The target is a DUF721 domain-containing protein from Bacillota.

Target sequence: MKKPDFDTFRAIFLACLGRHNSSAVEVSQWQELGGIELRRQILESVNKKLIEGWGLSFEVNSRLLQLAGPVESVIIQAYHEFNTIFMMEKINKKIRARLN

Starting nanobody, numbered sequentially along the chain: EVQLVESGGGVVQPGGSLRLSCAASGFTSRILASYWYRQAAGIERELIASIFATGSTLYVKSVKGRFTISRDNSENTMYLQMNSLRAEDTGLYYCATSTESNPYGPEPDHWGQGTLVTVSS

The predicted pose of the binder on its target:
């Protein structure tokens, strides 16, 4: 089971950001990108690509939508959560095999 | 300097409960996630539970429904409530954190020393 590296994840995220907000070059803070619904659409677009590519996604919740700080901080947080989900799936497969 | 200190380990009978604590101090980078790992004899240290800065939680299947990870941000303390303990839960339990200083994976930046949990009759 293979996952994207950070550079690939970041590229996907930035492509989704650009598709939903072509003027993003002027906005450095995540909480300043439109309203919560625009940010939700961006994150859901990222998850659509992750599901298509790797069959897994991170949770889109109010804390991630409202995270204070630069866009890079949101990318890092989302990537870390996605990686942890990937690792848990590997561990769960090993446990399931042992039990059967 | 960063310190993680586990406590609450001990000896318990099968079916019993324990609550582990992890006190955190000295962090200068934003914490992305906190974890519990365990290491049984003859097995590599394995991630069993995570709590993210977003509040989301994840568990491996073998502990889901029995263990609960939680956090008290006012005290910089993370907990693992372990119920319905089994012999296979015996092992050394570590708390760990990941910070923005090393964002590229779930591998923690910082580790505690571990607290021993023994489930035996």
């Amino acid at each position: 089971m293979k996952k994207p590296d950070f550079d690939t994840f970041r590229a996907i995220f930035l492509a989704c950001l650009g598709r939903h907000n072509s003027s993003a070059v002027e906005v450095s803070q995540w909480q300043e990108l439109g309203g919560i619904e625009l940010r939700r659409q961006i994150l859901e677009s990222v998850n659509k690509k992750l599901i298509e590519g790797w069959g897994l996604s991170f949770e889109v919740n109010s804390r991630l939508l409202q995270l204070a700080g630069p866009v890079e901080s949101v990318i890092i947080q989302a990537y870390h959560e996605f990686n942890t989900i990937f690792m848990m799936e590997k561990i769960n497969k090993k446990i399931r095999a042992r039990l059967n | 300097e960063v310190q993680l200190v586990e406590s609450g380990g001990g000896v318990v009978q099968p079916g019993g409960s324990l609550r582990l604590s992890c006190a955190a101090s000295g962090f200068t980078s934003r914490i992305l996630a906190s974890y519990w790992y365990r290491q049984a004899a003859g097995i590599e240290r394995e991630l069993i539970a995570s709590i993210f800065a977003t509040g989301s939680t994840l568990y491996v299947k073998s502990v889901k429904g029995r263990f609960t990870i939680s956090r008290d941000n006012s005290e910089n303390t993370m907990y693992l409530q372990m119920n319905s303990l089994r012999a296979e839960d015996t092992g050394l339990y570590y708390c760990a954190t990941s910070t923005e200083s090393n964002p590229y994976g779930p591998e923690p930046d910082h580790w505690g020393q571990g607290t021993l949990v023994t489930v035996s009759s």

All structures and binding outcomes here are computed from models of the two proteins together, not measured.

Problem: The binder's Phe52, in CDR2, rests against the target's Glu81 and Thr84. What does F52D do?

Solution: It is predicted to diminish binding sharply, so the starting design stays. The model finds no reliable placement for the variant. Aspartate probably costs the ring's packing while bringing a negative charge close to the target's Glu81.

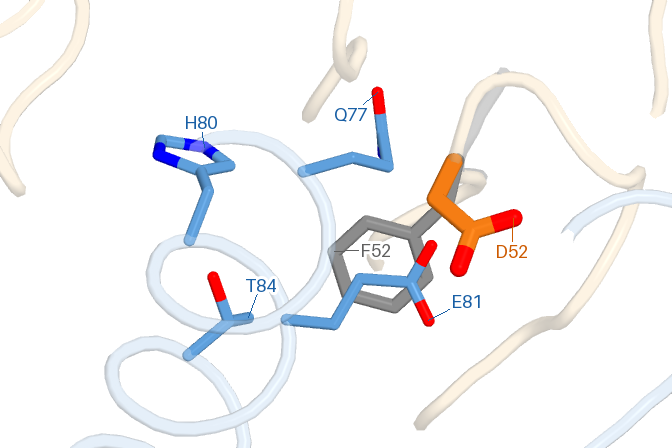
F52D overlaid on the earlier pose, with the old side chain gray, the new one orange, and target residues Gln77, His80, Glu81 and Thr84 blue. These views use one predicted model apiece and draw its polar contacts as dashes; the text follows the consensus of the predictions, so the two can differ.

Problem: In CDR3, the binder's Tyr104 leans on the target's Phe6. How does Y104M compare?

Solution: It ranks lower and is dropped. Methionine still reaches Phe6, but a flexible chain may be a poorer partner for that aromatic ring than another ring is.

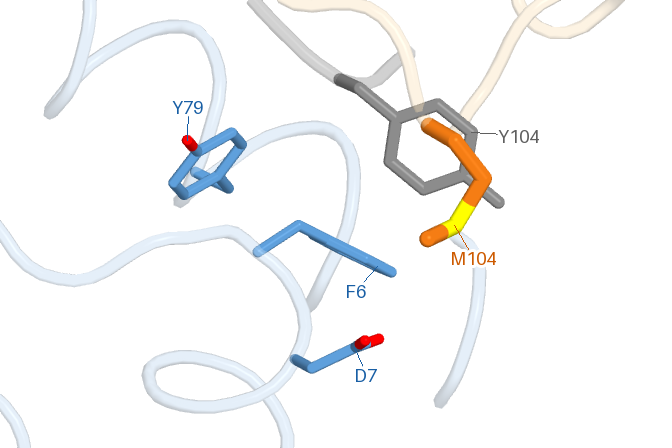
Y104M with target residues Phe6, Asp7 and Tyr79.

Problem: The binder's Pro106, also in CDR3, touches the target's Met87. What follows from P106L?

Solution: The predicted effect is negative, and proline stays. Leucine meets the target's Lys3 and Asn83 instead of Met87, and the binder's Ser56 loses its hydrogen bond to the target's Glu59. Proline's rigidity may help set the course of the loop.

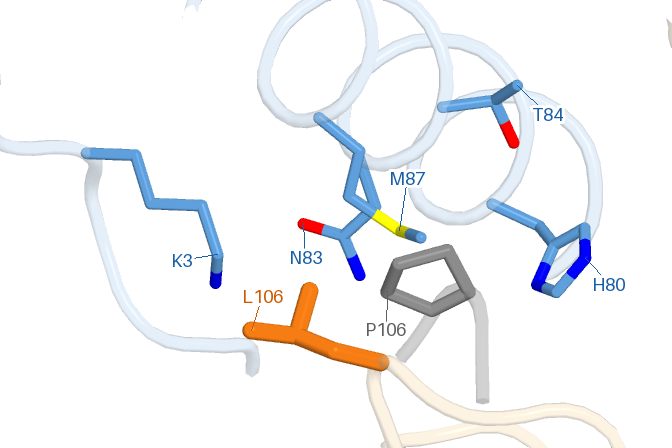
P106L with target residues Lys3, His80, Asn83, Thr84 and Met87.

Problem: This round combines L32E and T54L. In CDR1, Leu32 contacts the target's Ile76 and His80 and has a backbone hydrogen bond to Gln77. In CDR2, Thr54 sits against the target's Arg63, Leu64 and Gln77 and hydrogen-bonds to Glu81. How does the pair fare?

Solution: It scores far below the starting design and is discarded. No dependable complex emerges. A charge beside the target's nonpolar Ile76 could be costly, as could losing threonine's hydroxyl, but the two effects cannot be separated.

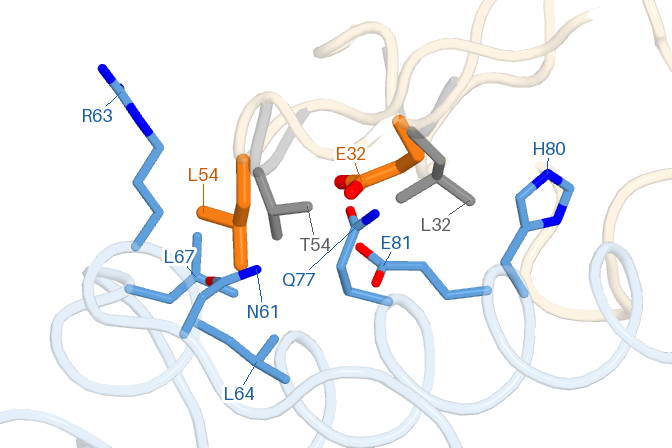
L32E and T54L overlaid on the earlier pose, among target residues including Arg63, Leu64, Gln77, His80 and Glu81.

Problem: The binder's Phe52 lies on the target's Glu81 and Thr84, and its Pro106 on the target's Met87. What happens with F52L and P106V together?

Solution: By the model, this variant is less likely to bind, and neither mutation is kept. Leu52 retains Glu81 but loses Thr84, Val106 shifts to the target's Asn83, and the binder's framework Leu47 picks up Met87. Either mutation could be responsible, although both keep their positions nonpolar.

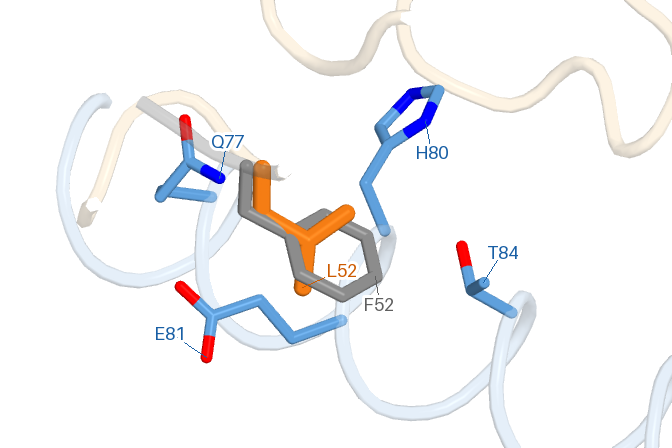
F52L with target residues Gln77, His80, Glu81 and Thr84.

Problem: F52Y adds a hydroxyl to the binder ring that covers the target's Glu81 and Thr84. With it comes G55Q, at a CDR2 glycine that grazes the target's Arg63. What is the result?

Solution: The pair ranks far lower and is set aside. The model cannot settle on a bound arrangement. There may be no room for the hydroxyl, or the loop may not accept glutamine in place of glycine.

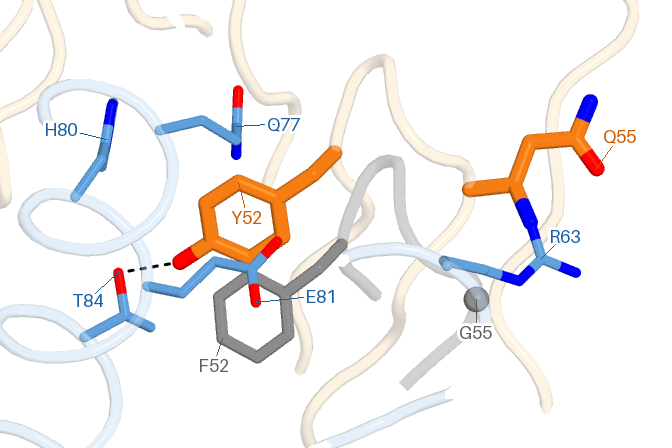
F52Y and G55Q with target residues Arg63, Gln77, His80, Glu81 and Thr84.

Problem: The binder's Gly105, in CDR3, makes only faint contact with the target's His80. What does G105S do?

Solution: It is predicted to boost binding, and the variant becomes the best design so far. Serine is just as loosely in touch with His80, but the neighboring binder residue Tyr104 now also packs against the target's Ile76. The benefit may be indirect, with a less flexible backbone positioning the tyrosine.

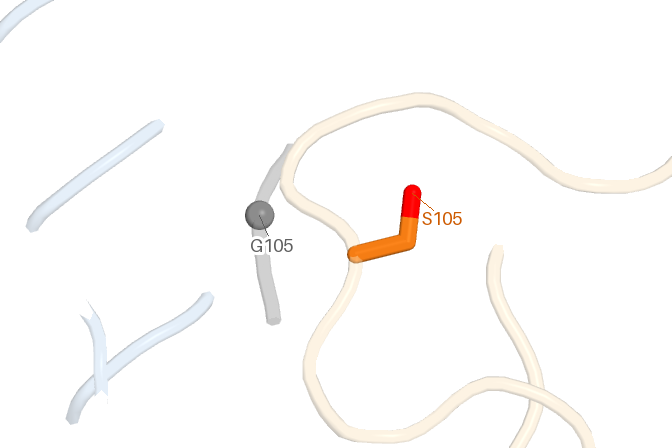
G105S, with the old binder overlaid on the new pose and no target residue near enough to draw.

Problem: The binder's Tyr104 now spans the target's Phe6 and Ile76. How does Y104L compare with the best design so far?

Solution: It scores far below it, so tyrosine stays. Leucine holds only Phe6. The binder's Pro103 loses a backbone hydrogen bond to the target's His80, while the binder's Tyr35 gains a hydrogen bond to that histidine. Leucine seems unable to cover the same nonpolar surface as the ring.

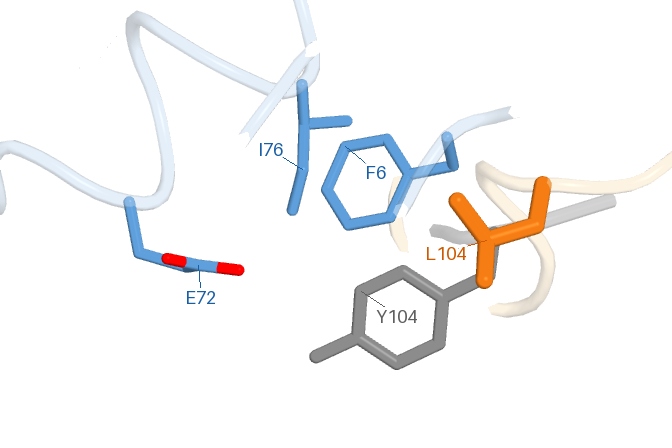
Y104L with target residues Phe6, Glu72 and Ile76.

Problem: Y104Q puts a polar amide where the same tyrosine meets the target's Phe6 and Ile76. What is the effect?

Solution: The predicted effect is strongly negative, and the mutation is rejected. Glutamine likewise keeps Phe6 and gives up Ile76, suggesting that tyrosine's broad ring matters more here than its polarity.

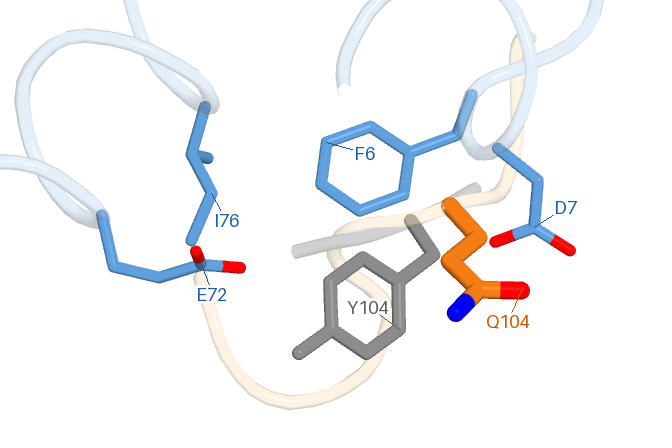
Y104Q with target residues Phe6, Asp7, Glu72 and Ile76.

Problem: In CDR2, the binder's Ala53 just brushes the target's Gln77. Where does A53K rank?

Solution: It ranks higher and joins G105S in the best design so far. Lysine lightly touches the target's Leu67 and Gln77, while the binder's Leu32 loses its backbone hydrogen bond to Gln77. These contacts do not explain the gain.

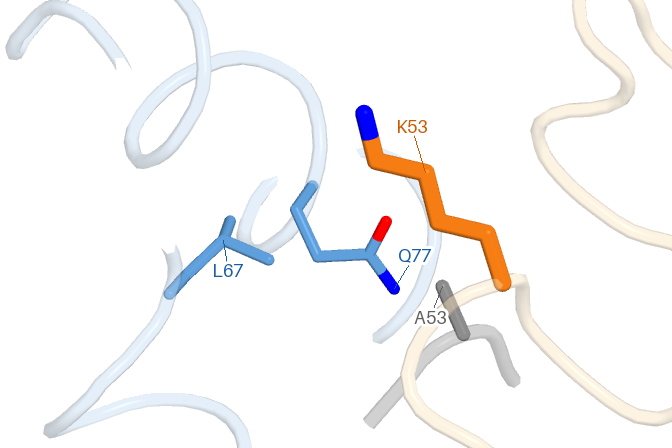
A53K with target residues Leu67 and Gln77.

Problem: The binder's Phe52 now contacts the target's His80, Glu81 and Thr84. What does F52L do on its own?

Solution: The variant is much less likely to bind, by the model, and phenylalanine remains. Leucine keeps only Glu81. The flat ring probably covers this stretch of target helix in a way that a smaller, branched side chain cannot.

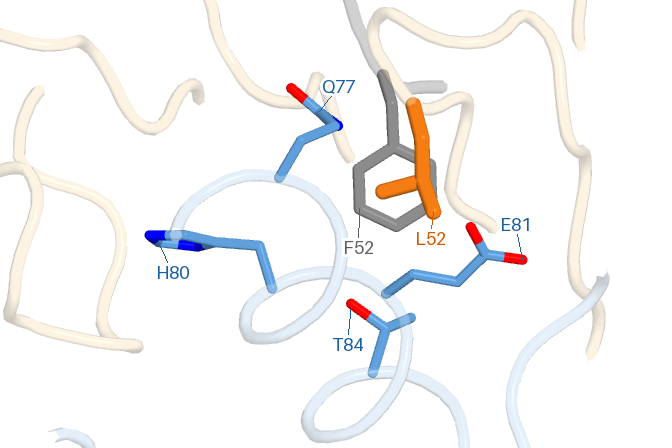
F52L beside target residues Gln77, His80, Glu81 and Thr84.

Problem: The binder's Ser50, in CDR2, is in marginal contact with the target's Thr84 and Met88. How does S50K fare?

Solution: It ranks far lower and is not kept. With no trustworthy complex to inspect, one plausible reason is that a long, charged side chain cannot fit where the binder lies close against the helix.

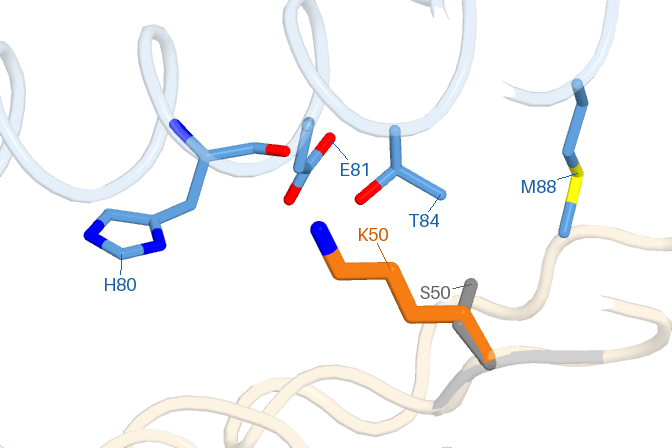
S50K overlaid on the earlier pose, with target residues His80, Glu81, Thr84 and Met88.

Problem: In CDR3, the binder's Pro103 rests on the target's Ile76 and forms a backbone hydrogen bond to His80. What comes of P103W?

Solution: It is predicted to diminish binding greatly, so proline stays. Tryptophan reaches the target's Phe6 and Ile76, but the bond to His80 disappears. The binder's Tyr104 loses Ile76, and its Pro106 loses a contact with the target's Lys3. Elsewhere, binder Leu32 regains its bond to target Gln77, and binder Arg71 nears the like-charged target Arg63. The bulky ring may unsettle the loop.

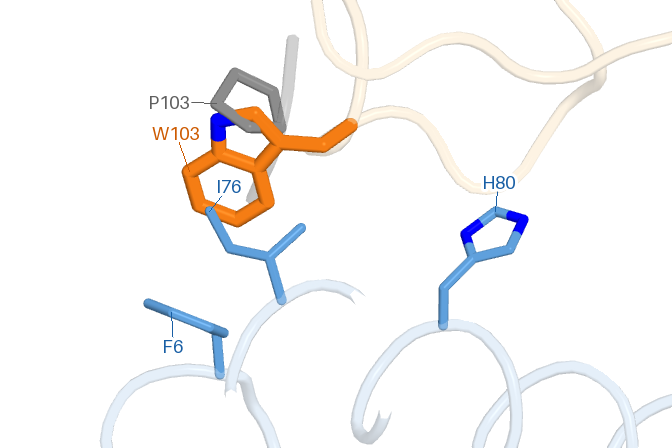
P103W with target residues Phe6, Ile76 and His80.

Problem: The binder's Leu58, in CDR2, nestles against the target's Thr84, Ile85 and Met88. What does L58D do?

Solution: The predicted effect is strongly negative, and the mutation is dropped. The model gives no convincing placement. Burying a carboxylate against this largely nonpolar patch would probably strip away its water with little in return.

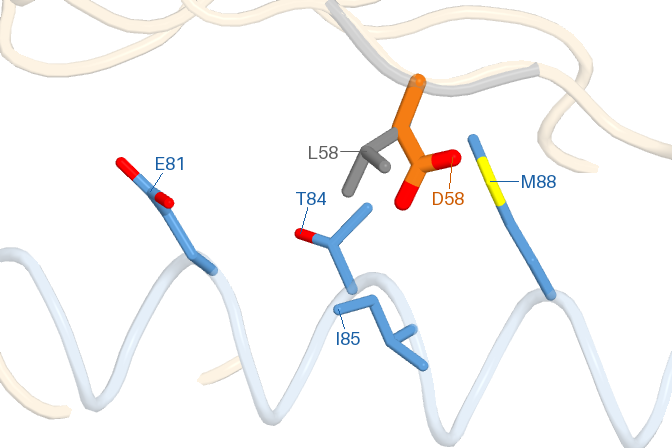
L58D overlaid on the earlier pose, with target residues Glu81, Thr84, Ile85 and Met88.

Problem: P103S puts a small polar residue in place of the binder proline that touches the target's Ile76 and bonds through its backbone to His80. How does it compare?

Solution: It scores far below the best design so far and is discarded. Serine keeps Ile76 but loses the hydrogen bond. Since a large and a small replacement both lose it, proline's constrained backbone is probably what counts.

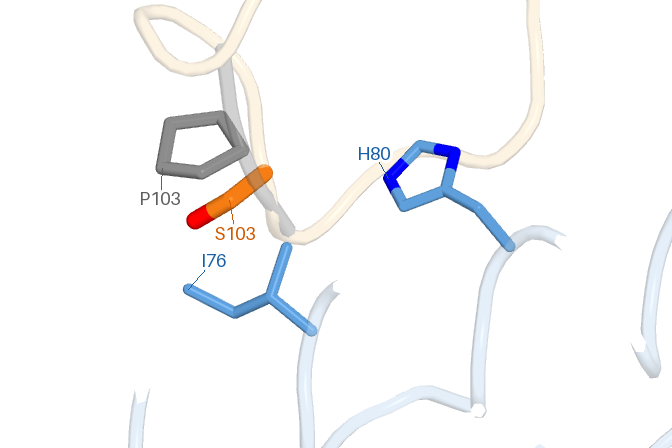
P103S with target residues Ile76 and His80.

Problem: The binder's Tyr59, in CDR2, only skims the target's Met88. What follows from Y59I?

Solution: The variant ranks lower, and tyrosine is retained. Isoleucine also skims Met88, but hydrogen bonds shift elsewhere. The binder's Leu32, Tyr35 and Ser56 gain them to the target's Gln77, His80 and Glu59, respectively, while its Thr54 and Pro103 lose backbone bonds to the target's Arg63 and His80. The cost may be indirect, as the local contact does not account for it.

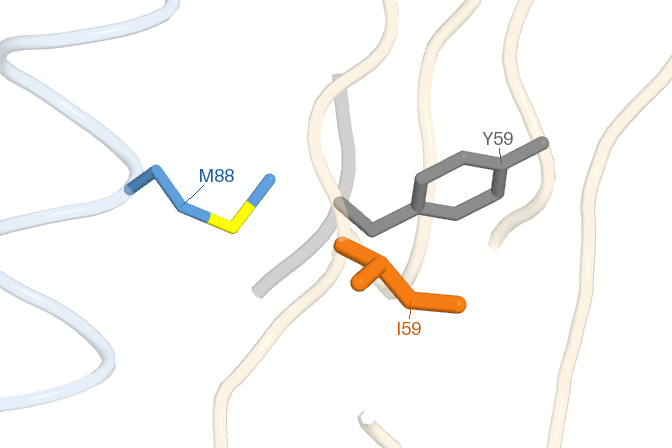
Y59I with target residue Met88.

Problem: Y104G removes the binder side chain that bridges the target's Phe6 and Ile76. What is the result?

Solution: By the model, binding is much less likely, so the mutation is left behind. Glycine scarcely reaches the target's Phe6 and Tyr79, and the binder's Pro106 parts from the target's Lys3. Lost packing and a looser loop are both plausible causes.

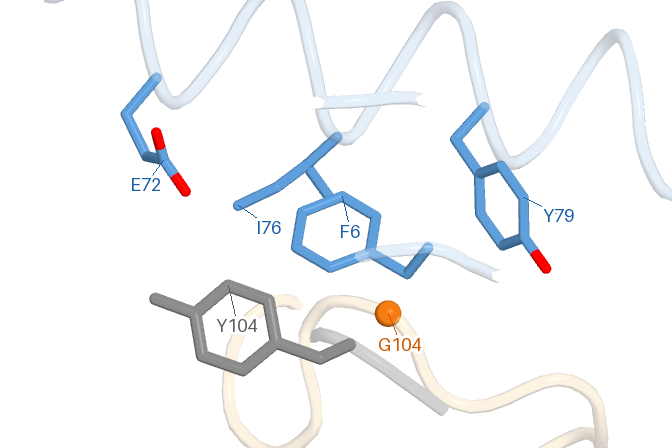
Y104G with target residues Phe6, Glu72, Ile76 and Tyr79.

Problem: The binder's Gly55 now has a backbone hydrogen bond to the target's Arg63, and its Tyr104 still lies on the target's Phe6 and Ile76. How do G55A and Y104V fare together?

Solution: They are predicted to diminish binding, and neither is kept. Ala55 has no stable contact, and Val104 holds only Phe6. The binder also loses the Thr54 backbone bond to target Arg63 and the Pro106 contact with target Lys3, though its Leu32 regains the bond to target Gln77. Missing Ile76 fits the other replacements of Tyr104, but this round cannot apportion the loss.

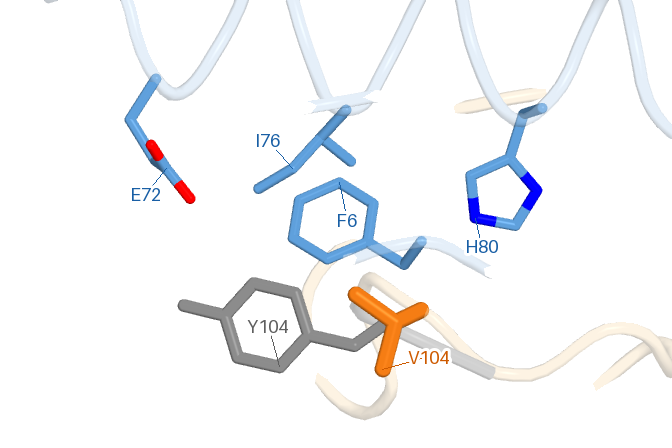
Y104V with target residues Phe6, Glu72, Ile76 and His80.

Problem: L58A shortens the binder leucine that meets the target's Thr84, Ile85 and Met88, while S98K lengthens a CDR3 serine that grazes the target's His80. What do they do together?

Solution: The pair scores above the best design so far, and both are kept. Ala58 retains only Met88, while Lys98 packs against His80. The binder's Tyr35 gains contact with target Thr84, and its Thr54 switches a backbone bond from target Arg63 to Asn61. Binder Leu32 regains its bond to target Gln77 but leaves Ile76 and His80. Alanine may be tolerated where aspartate is not because it is nonpolar, and lysine's long chain may add useful packing, but neither mutation can be credited alone.

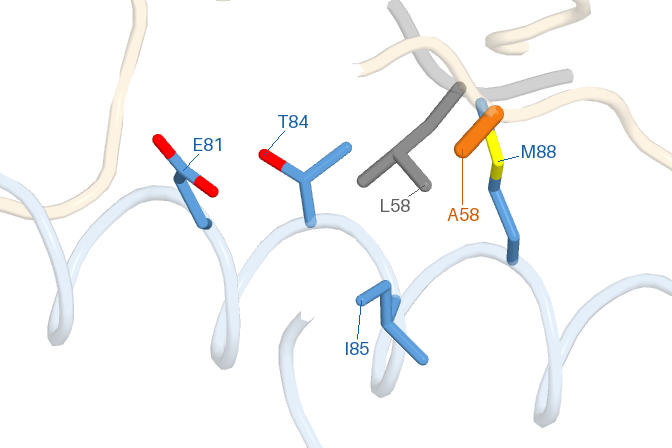
L58A with target residues Glu81, Thr84, Ile85 and Met88.

The best design overall carries A53K, L58A, S98K and G105S. It ranks far higher than the starting nanobody, and its interface is modeled with confidence.

Final sequence: EVQLVESGGGVVQPGGSLRLSCAASGFTSRILASYWYRQAAGIERELIASIFKTGSTAYVKSVKGRFTISRDNSENTMYLQMNSLRAEDTGLYYCATKTESNPYSPEPDHWGQGTLVTVSS

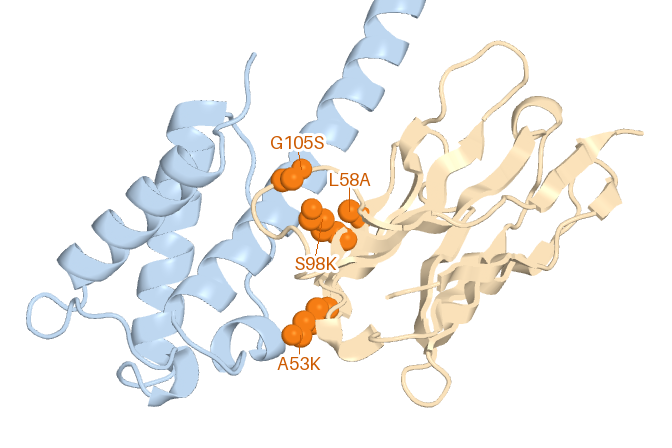
The whole final complex, with the target pale blue, the binder pale orange, and the side chains that differ from the start as orange spheres.

Against this target, the predictions favor a binder that covers the helical surface from Ile76 to Asn92 and reaches Phe6. Three binder positions stand out: phenylalanine at 52 against the target's Glu81 and Thr84, proline at 103 with its backbone bond to the target's His80, and tyrosine at 104 across the target's Phe6 and Ile76. Every replacement tried at these positions ranks lower.

Around them, the favored binder keeps Thr54 and Ser56, small hydroxyl-bearing residues that hydrogen-bond to the target's Glu81 and Glu59. Its nonpolar Leu47, Ala58 and Val60 gather around the target's Met88, and it retains Gly55, Tyr59 and Pro106. The predicted gains involve binder positions that start with little contact: serine at 105, lysine at 53, and lysine at 98 together with alanine at 58.

The predictions disfavor aspartate at binder positions 52 and 58, lysine at 50, and the pairing of glutamate at 32 with leucine at 54, which suggests keeping charge out of the closely packed parts of the interface. They also argue against trading the rings at 52 and 104 for nonaromatic side chains, even hydrophobic ones, and against replacing the CDR3 prolines at 103 and 106.